Side-chain requirements for a minibinder against a bacterial PilZ domain-containing protein

The site on this bacterial PilZ domain-containing protein poses a mixed chemical problem. Its strands and loops expose aromatic rings among acidic and basic side chains, so a binder must cover nonpolar surface while accommodating charges and backbone polar groups. The binder here is a helical protein of 89 residues.

Target sequence: MNNQERRSYPRVKLITKVTNVAGDFFHYYYSRDLSLGGIFLETREPFPVGTQVNLEFPLPGIARRVAVRGKVVRMVASEEKDPSVVPGMGIQFSPIDEETQGMLAEFIANIMTR

Starting binder: SEEERRRERLFRGYAQKLRDLAEKVNEFYRLRREGGVSEREIRRRYRRLGRDFDEFERAIEEAVREGVVDPEDVRQILRKMRRRVDEAL

In silico complex, binder last:
């Protein structure tokens, strides 16, 4: 995990739509650090760890959107003492179907090879 | 590069404004669902929300003009938000 934060390949910039299970709200987040297992969403108001959500985001250059379920597994709060801390929440994807996983894997591999 | 950082700031700004608008839509939906607010107050908040949509569209004009944000994506997002507001009204 920590070693991945120091990689020097292009970052994917996304806006991720988040809805609760009931679908009663819309939330949109600037997103980064996309992987096969998760994504980090920037916010000053992260949800509690354990919160389950539905996620939808585009894959740039692909005419499809990823729709997956996920769970908040990490919160990073705002730090007045350390402004370099980017507040937000880490989302772990629930198991995704093989087709969607393949699509994500191909997209990530293409970004890494440029 | 300096250009990449500028475009990222513009995109982050768009994301924040979109999130702020979504929060206002969610608040309106919650107030309607919970009840206890007069019909007159609901209509007042609906009109204010209409102005918030207009302000959002103006606020993101630079991001759209600079090609940082796809106007079709914006249109679809706003259409869904407006529909949700209208369904709660």
């Amino acid at each position: 995990m920590n070693n991945q934060e120091r990689r020097s390949y292009p970052r994917v910039k996304l806006i991720t739509k988040v809805t609760n299970v009931a679908g009663d709200f819309f939330h949109y987040y600037y997103s980064r650090d996309l992987s096969l297992g998760g994504i980090f969403l920037e916010t000053r108001e992260p949800f509690p760890v354990g919160t389950q959500v539905n996620l939808e985001f585009p894959l740039p250059g692909i005419a499809r959107r990823v729709a997956v379920r996920g769970k908040v597994v990490r919160m990073v709060a705002s730090e007045e003492k350390d402004p370099s801390v980017v507040p937000g929440m880490g989302i772990q994807f629930s198991p995704i179907d093989e087709e969607t996983q393949g699509m994500l894997a191909e997209f990530i591999a293409n970004i890494m090879t440029r | 590069s300096e250009e990449e950082r500028r475009r990222e700031r513009l995109f982050r700004g768009y994301a924040q404004k979109l999130r702020d608008l979504a929060e206002k839509v969610n608040e309106f939906y919650r107030l309607r669902r919970e009840g206890g607010v007069s019909e007159r107050e609901i209509r007042r908040r609906y009109r204010r929300l209409g102005r918030d949509f207009d302000e959002f569209e103006r606020a993101i004009e630079e991001a759209v003009r600079e090609g940082v944000v796809d106007p079709e994506d914006v249109r679809q997002i706003l259409r869904k938000m407006r529909r949700r507001v209208d369904e709660a009204l």

All structures are predicted, and all effects on binding are computed from them rather than measured. At the start, binder helix 1 runs from target K13, I15 and Y30, past Y28, to the loop carrying D24, F25 and F26. Helix 3 also meets target Y28 and that loop. Every edit is made in the binder, and each variant is compared with its parent, the best design up to that point.

(1) The first edit is F to Y at position 11, in helix 1. The variant is expected to bind less avidly than the parent. Binder F11 rests against target K13, L14, I15 and Y30. Tyrosine adds a hydrogen bond to the I15 backbone but loses L14, while binder E8 gains a salt bridge to target K13. The new polar contacts may not repay the cost of placing a hydroxyl in a largely nonpolar patch. F11 stays.

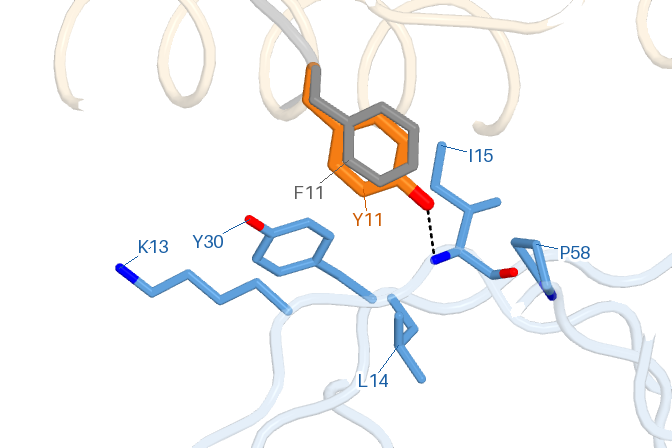
F to Y at position 11 near target K13, L14, I15 and Y30, with the old binder overlaid on the new pose (old side chain gray, new one orange, target residues blue). The close-ups each come from a single predicted structure, whose polar contacts are dashed; the text follows the consensus of the predictions, so the two can differ.

(2) With N to T at position 26, in helix 1, the modelled association is weaker than the parent's. Both residues lie against target F25 and hydrogen bond to the backbone of target F26, so the contacts do not explain the loss. N26 stays.

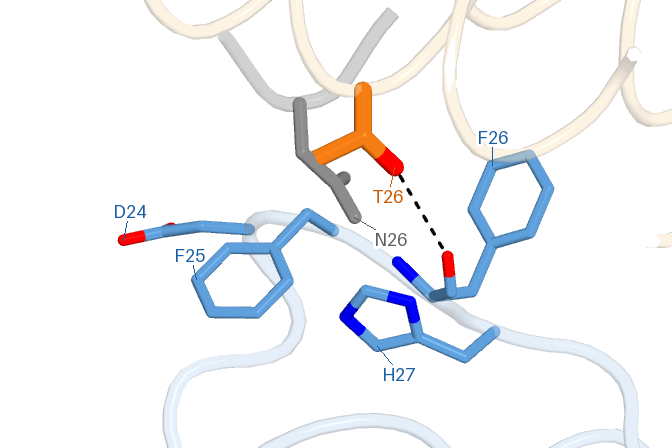
N to T at position 26, beside target D24, F25, F26 and H27.

(3) For A to R at position 15, in helix 1, predicted affinity drops sharply. Binder A15 fits its methyl group against target I15 and Y30, whereas the arginine variant cannot be placed reliably on the target. A long, charged side chain probably has no room where the helix approaches so closely. The edit is dropped.

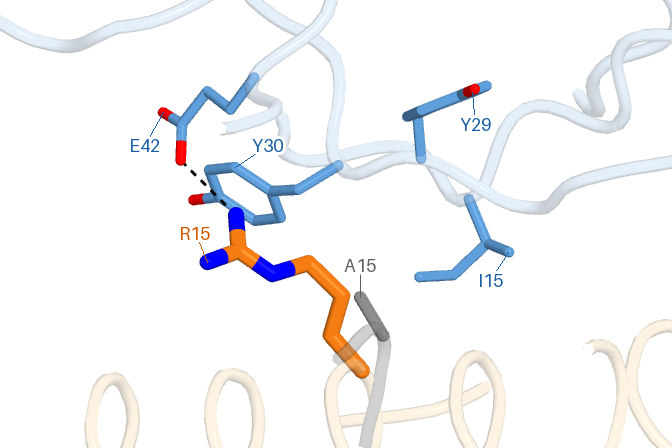
A to R at position 15, with target I15, Y29, Y30 and E42.

(4) This variant combines E to Y at position 8, Y to H at position 29 and R to K at position 33, all in helix 1. It is expected to hold the target less tightly than the parent. Binder E8 touches target K13, hydrogen bonds to Y30 and pairs with R32, while Y8 only leans on Y30. Binder H29 gives up a marginal contact with target D24, and K33 preserves the salt bridge to that aspartate. The lost polar contacts at position 8 are a plausible cause, but no edit is isolated. None is kept.

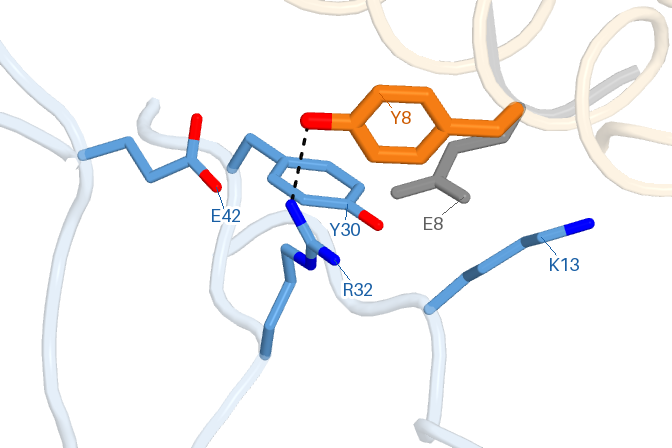
E to Y at position 8, with target K13, Y30, R32 and E42.

(5) Helix 1 next receives A to P at position 15, L to R at position 18 and R to Y at position 33. The modelled association is far poorer than the parent's. No dependable binding mode emerges to replace the contacts of binder A15 with target I15 and Y30, of L18 with target Y28, and of R33 with target D24. Proline can disrupt a helix, arginine brings charge to a nonpolar contact, and tyrosine cannot form the salt bridge. Any could contribute, and all are discarded.

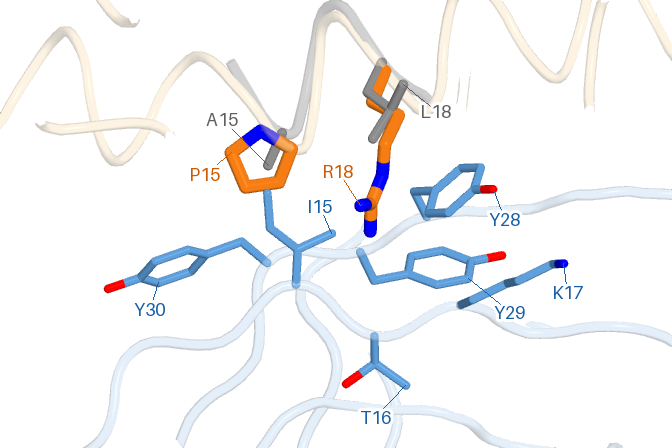
L to R at position 18 and A to P at position 15, overlaid on the earlier pose near target I15, K17, Y28 and Y30.

(6) Q to F at position 16, in helix 1, raises predicted affinity. Binder Q16 makes no lasting contact, while the phenyl ring just reaches target Y30 and E42. It may cover additional surface at the edge of the site, although such light contact is only a partial explanation. This variant becomes the parent.

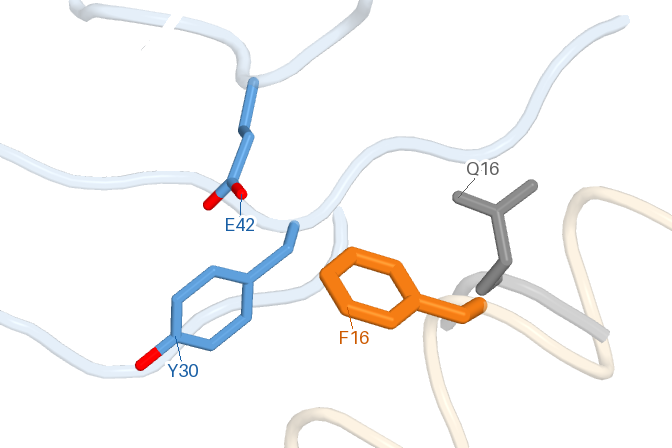
Q to F at position 16, with target Y30 and E42.

(7) The edits are R to E at position 5, R to Q at position 19 and K to A at position 24, all in helix 1. The variant is expected to bind more avidly than the parent. Binder R19 only grazes target Y28 in the parent. Q19 hydrogen bonds to the backbones of target Y28 and E42 and to T43, and fits against target Y29 and T43. An amide both donates and accepts hydrogen bonds, which suits exposed backbone.

Binder positions 5 and 24 stay clear of the target. Elsewhere, binder R12 reaches target V86 and Y14 engages target Y30 through packing and a hydrogen bond, while E8 loses its hydrogen bond to Y30 and both E8 and F11 stop packing on target K13. Q19 is the likeliest contributor, but it is not tested alone. All three edits are carried forward.

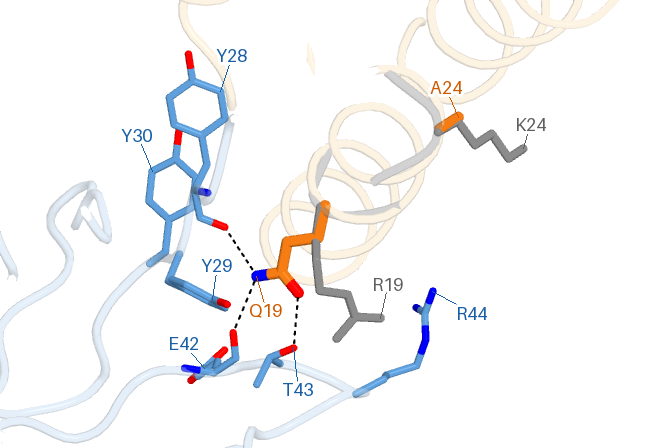
R to Q at position 19 and K to A at position 24, with the old binder overlaid on the new pose and target Y28, Y29, E42 and T43 drawn.

(8) With R to K at position 84, in helix 3, the modelled association is about the same as the parent's. Binder R84 lies against target D24 and F26 and hydrogen bonds to the D24 backbone. Lysine keeps the F26 contact and forms a salt bridge with D24, so either long, basic side chain seems adequate here. The parent is retained.

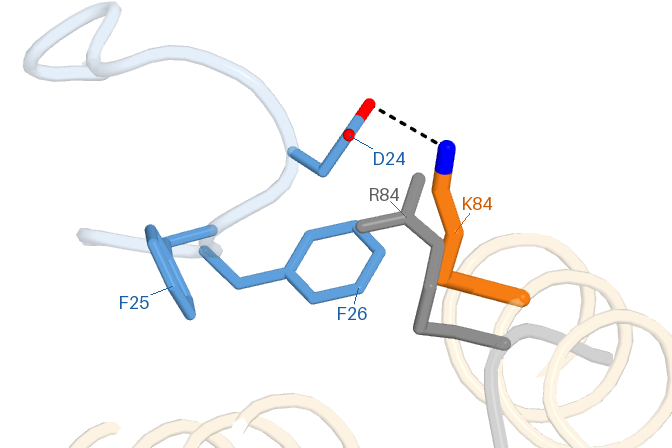
R to K at position 84, with target D24, F25 and F26.

(9) For N to Y at position 26, predicted affinity falls. Binder N26 now touches target F25 and F26 and hydrogen bonds to the F26 backbone, whereas tyrosine keeps only F25. The ring is probably too bulky to preserve that bond. The early turns of helix 1 also shift, as binder R12 leaves target V86, Y14 leaves target Y30, and E8 and F11 recover their earlier contacts. N26 stays.

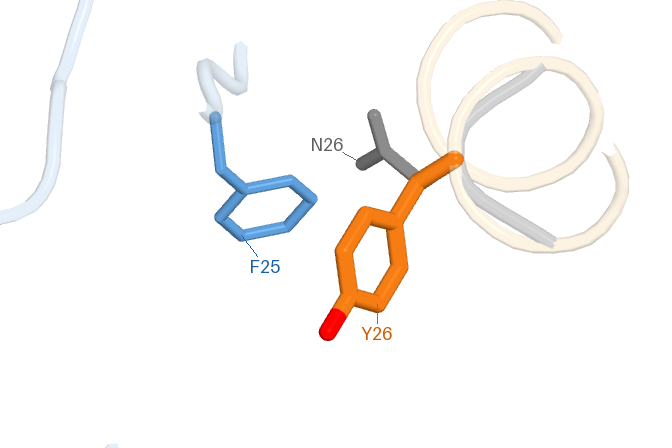
N to Y at position 26 beside target F25, with the old binder overlaid on the new pose.

(10) The variant with Y to L at position 29, in helix 1, is expected to bind more tightly than the parent. Binder Y29 touches target D24 and F25 and hydrogen bonds to D24. Leucine instead nestles against both F25 and F26, and binder R84 gains a salt bridge with D24. An aliphatic side chain appears to suit the paired rings, and removing the tyrosine may free the aspartate for a charged partner. This variant becomes the parent.

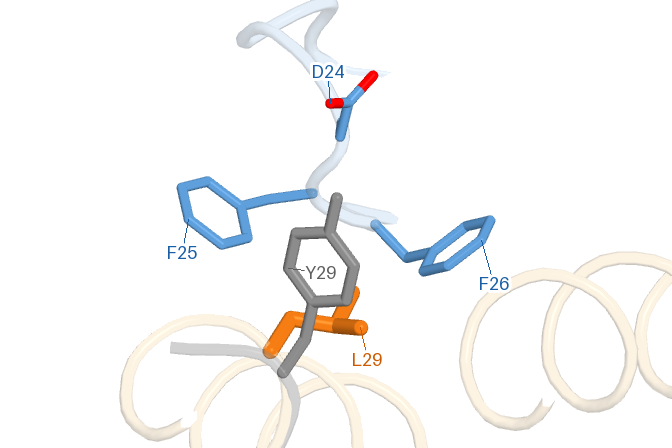
Y to L at position 29, with target D24, F25 and F26.

(11) With L to I at position 18, the modelled association is much weaker than the parent's. Both isomers contact target Y28. Binder E8 loses its salt bridge to target K13, R12 leaves target V86, and Y14 loses its hydrogen bond to target Y30, while E8 gains a hydrogen bond to Y30 and F11 reaches target K13 and L14. Branching next to the backbone may alter how the helix seats, though the contacts do not account for the size of the loss. L18 stays.

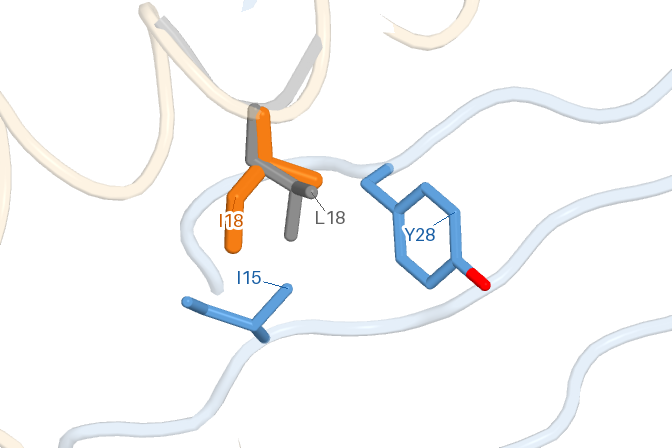
L to I at position 18 near target I15 and Y28, with the old binder overlaid on the new pose.

(12) This variant has F to Q at position 16 and K to L at position 17, in helix 1, and F to L at position 53, in helix 2. Predicted affinity goes down. In the current parent, binder F16 sits against target E42, T43, R44 and P87, and glutamine holds none of these. Binder positions 17 and 53 are off the interface before and after, and the early turns of helix 1 shift again. Loss of the F16 ring is the simplest reading and agrees with variant 6, but the other edits could affect the fold. None is kept.

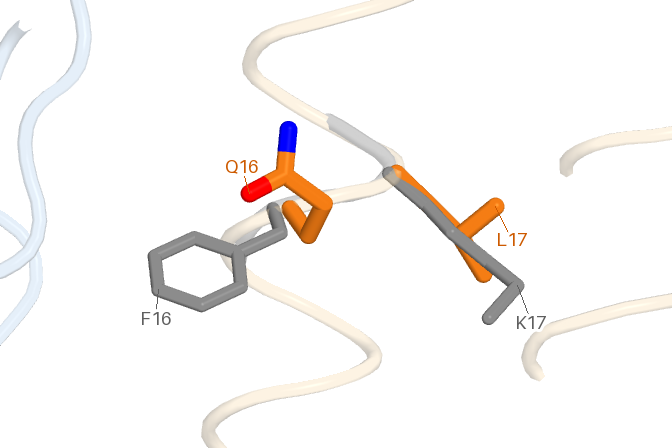
F to Q at position 16 and K to L at position 17, with the old binder overlaid on the new pose and no target residue near enough to draw.

(13) Helix 1 receives R to H at position 12, V to I at position 25 and N to A at position 26. The variant is expected to bind far less avidly than the parent. In the parent, binder R12 pairs with target E42 and touches V86, while V25 and N26 meet target F26. The variant has no trustworthy bound arrangement. Histidine is short and mostly neutral, isoleucine adds bulk, and alanine lacks the hydrogen-bonding amide, but their effects cannot be separated. All are dropped.

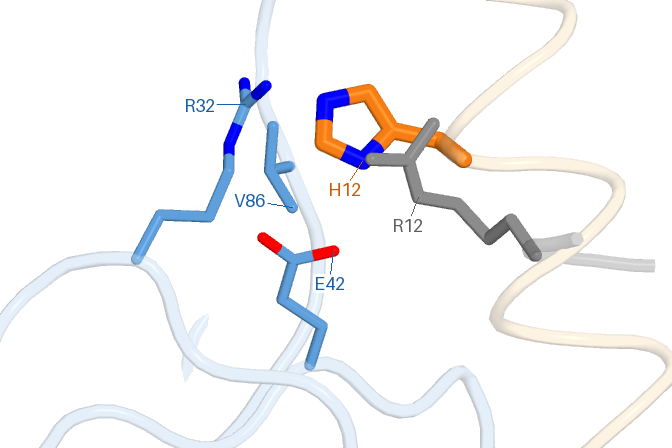
R to H at position 12, with target R32, E42 and V86.

(14) With R to V at position 84, the modelled association is weaker than the parent's. Valine still touches target F26 but loses the salt bridge, backbone hydrogen bond and packing with D24. Since lysine is tolerated in variant 8, this position probably needs reach and positive charge. The early helix 1 contacts rearrange much as in variant 11, and their recurrence after a distant edit suggests a general change in seating. R84 stays.

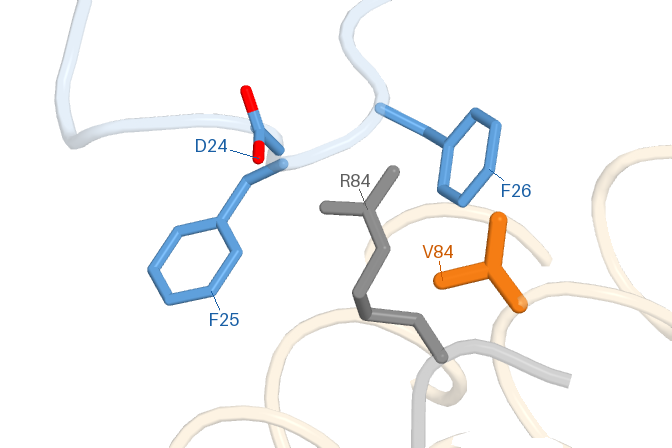
R to V at position 84, with target D24, F25 and F26.

(15) For F to E at position 16, predicted affinity falls steeply. Glutamate keeps none of the ring's contacts with target E42, T43, R44 and P87, and the same helix 1 rearrangement appears. The loss exceeds that of the glutamine-containing variant 12, possibly because a carboxylate is also repelled by target E42. F16 stays.

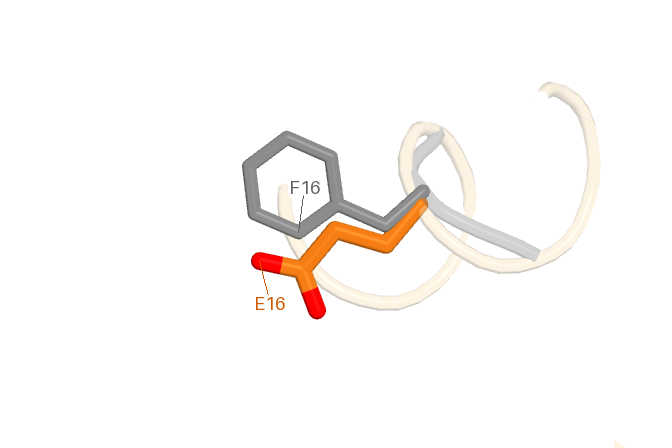
F to E at position 16, with the old binder overlaid on the new pose and no target residue within drawing range.

(16) The variant with K to I at position 80, in helix 3, is expected to bind less tightly than the parent. Both side chains lie against target F26, so the local contact does not explain the result, although the early helix 1 contacts shift once more. A flexible, basic chain may suit this ring better than a branched one. K80 stays.

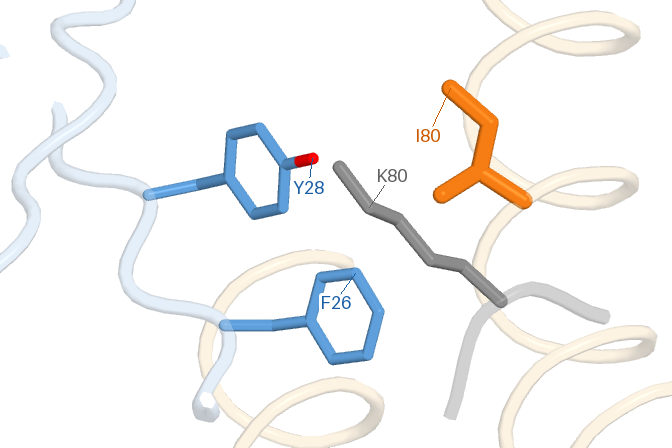
K to I at position 80, with target F26 and Y28.

(17) With E to R at position 4, near the start of helix 1, the modelled association roughly matches the parent's. Neither residue makes a persistent target contact, which probably explains why reversing the charge matters so little. The parent is retained.

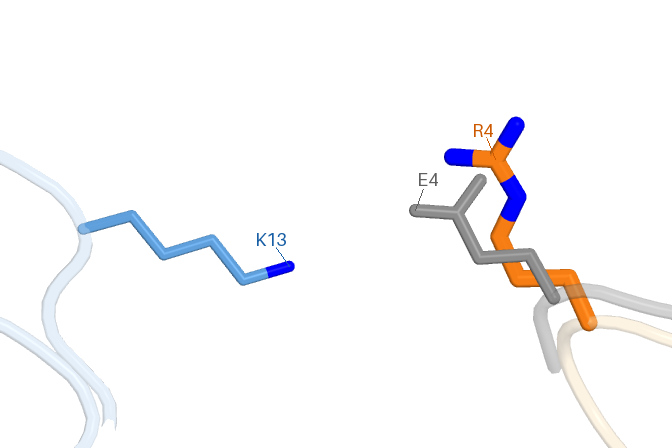
E to R at position 4, with target K13.

(18) Y to L at position 14, in helix 1, lowers predicted affinity. Binder Y14 both rests on target Y30 and hydrogen bonds to it, while leucine does not engage the target. Binder F16 also loses target T43, and E8, F11 and R12 shift as before. The length and hydroxyl of tyrosine probably help seat this part of the helix. Y14 stays.

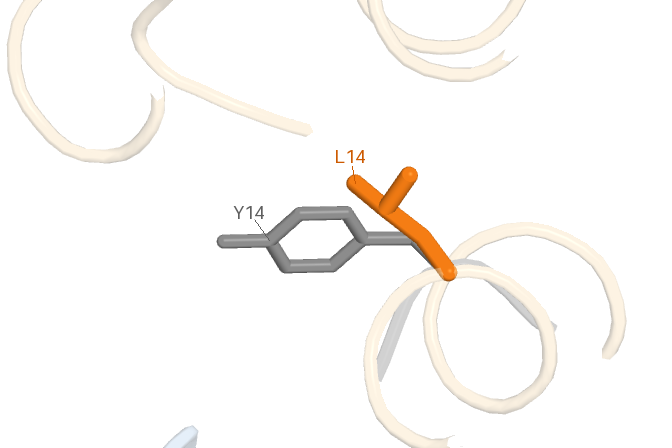
Y to L at position 14, with the old binder overlaid on the new pose and no target residue close enough to show.

The best design overall is variant 10, which is predicted to bind far better than the starting binder and has a confidently modelled interface. It carries R to E at position 5, Q to F at 16, R to Q at 19, K to A at 24 and Y to L at 29.

Final binder: SEEEERRERLFRGYAFKLQDLAEAVNEFLRLRREGGVSEREIRRRYRRLGRDFDEFERAIEEAVREGVVDPEDVRQILRKMRRRVDEAL

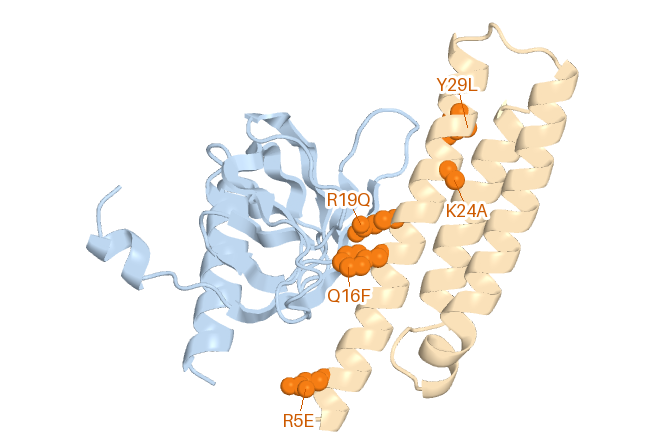
The whole final complex, with the target pale blue, the binder pale orange and side chains that differ from the start as orange spheres.

The predictions favor a binder whose first helix carries most of the interface. Around target I15, Y28 and Y30, they favor phenylalanine at binder position 11, tyrosine at 14, a small residue at 15 and leucine at 18. Near target E42 and T43, the favored design has arginine at 12, an aromatic ring at 16 and a hydrogen-bonding amide at 19, though 12 and 19 are never edited alone. At the target's D24, F25 and F26 loop, the preferences are asparagine at 26, leucine at 29, lysine at 80 and a long, basic residue at 84, with binder R33 also pairing with D24.

The predictions argue against arginine at binder position 15, a polar or especially an acidic residue at 16, and valine at 84. Seemingly modest replacements also need caution, since tyrosine at 11, isoleucine at 18 and threonine at 26 all keep most or all of their local contacts yet are predicted to bind less well.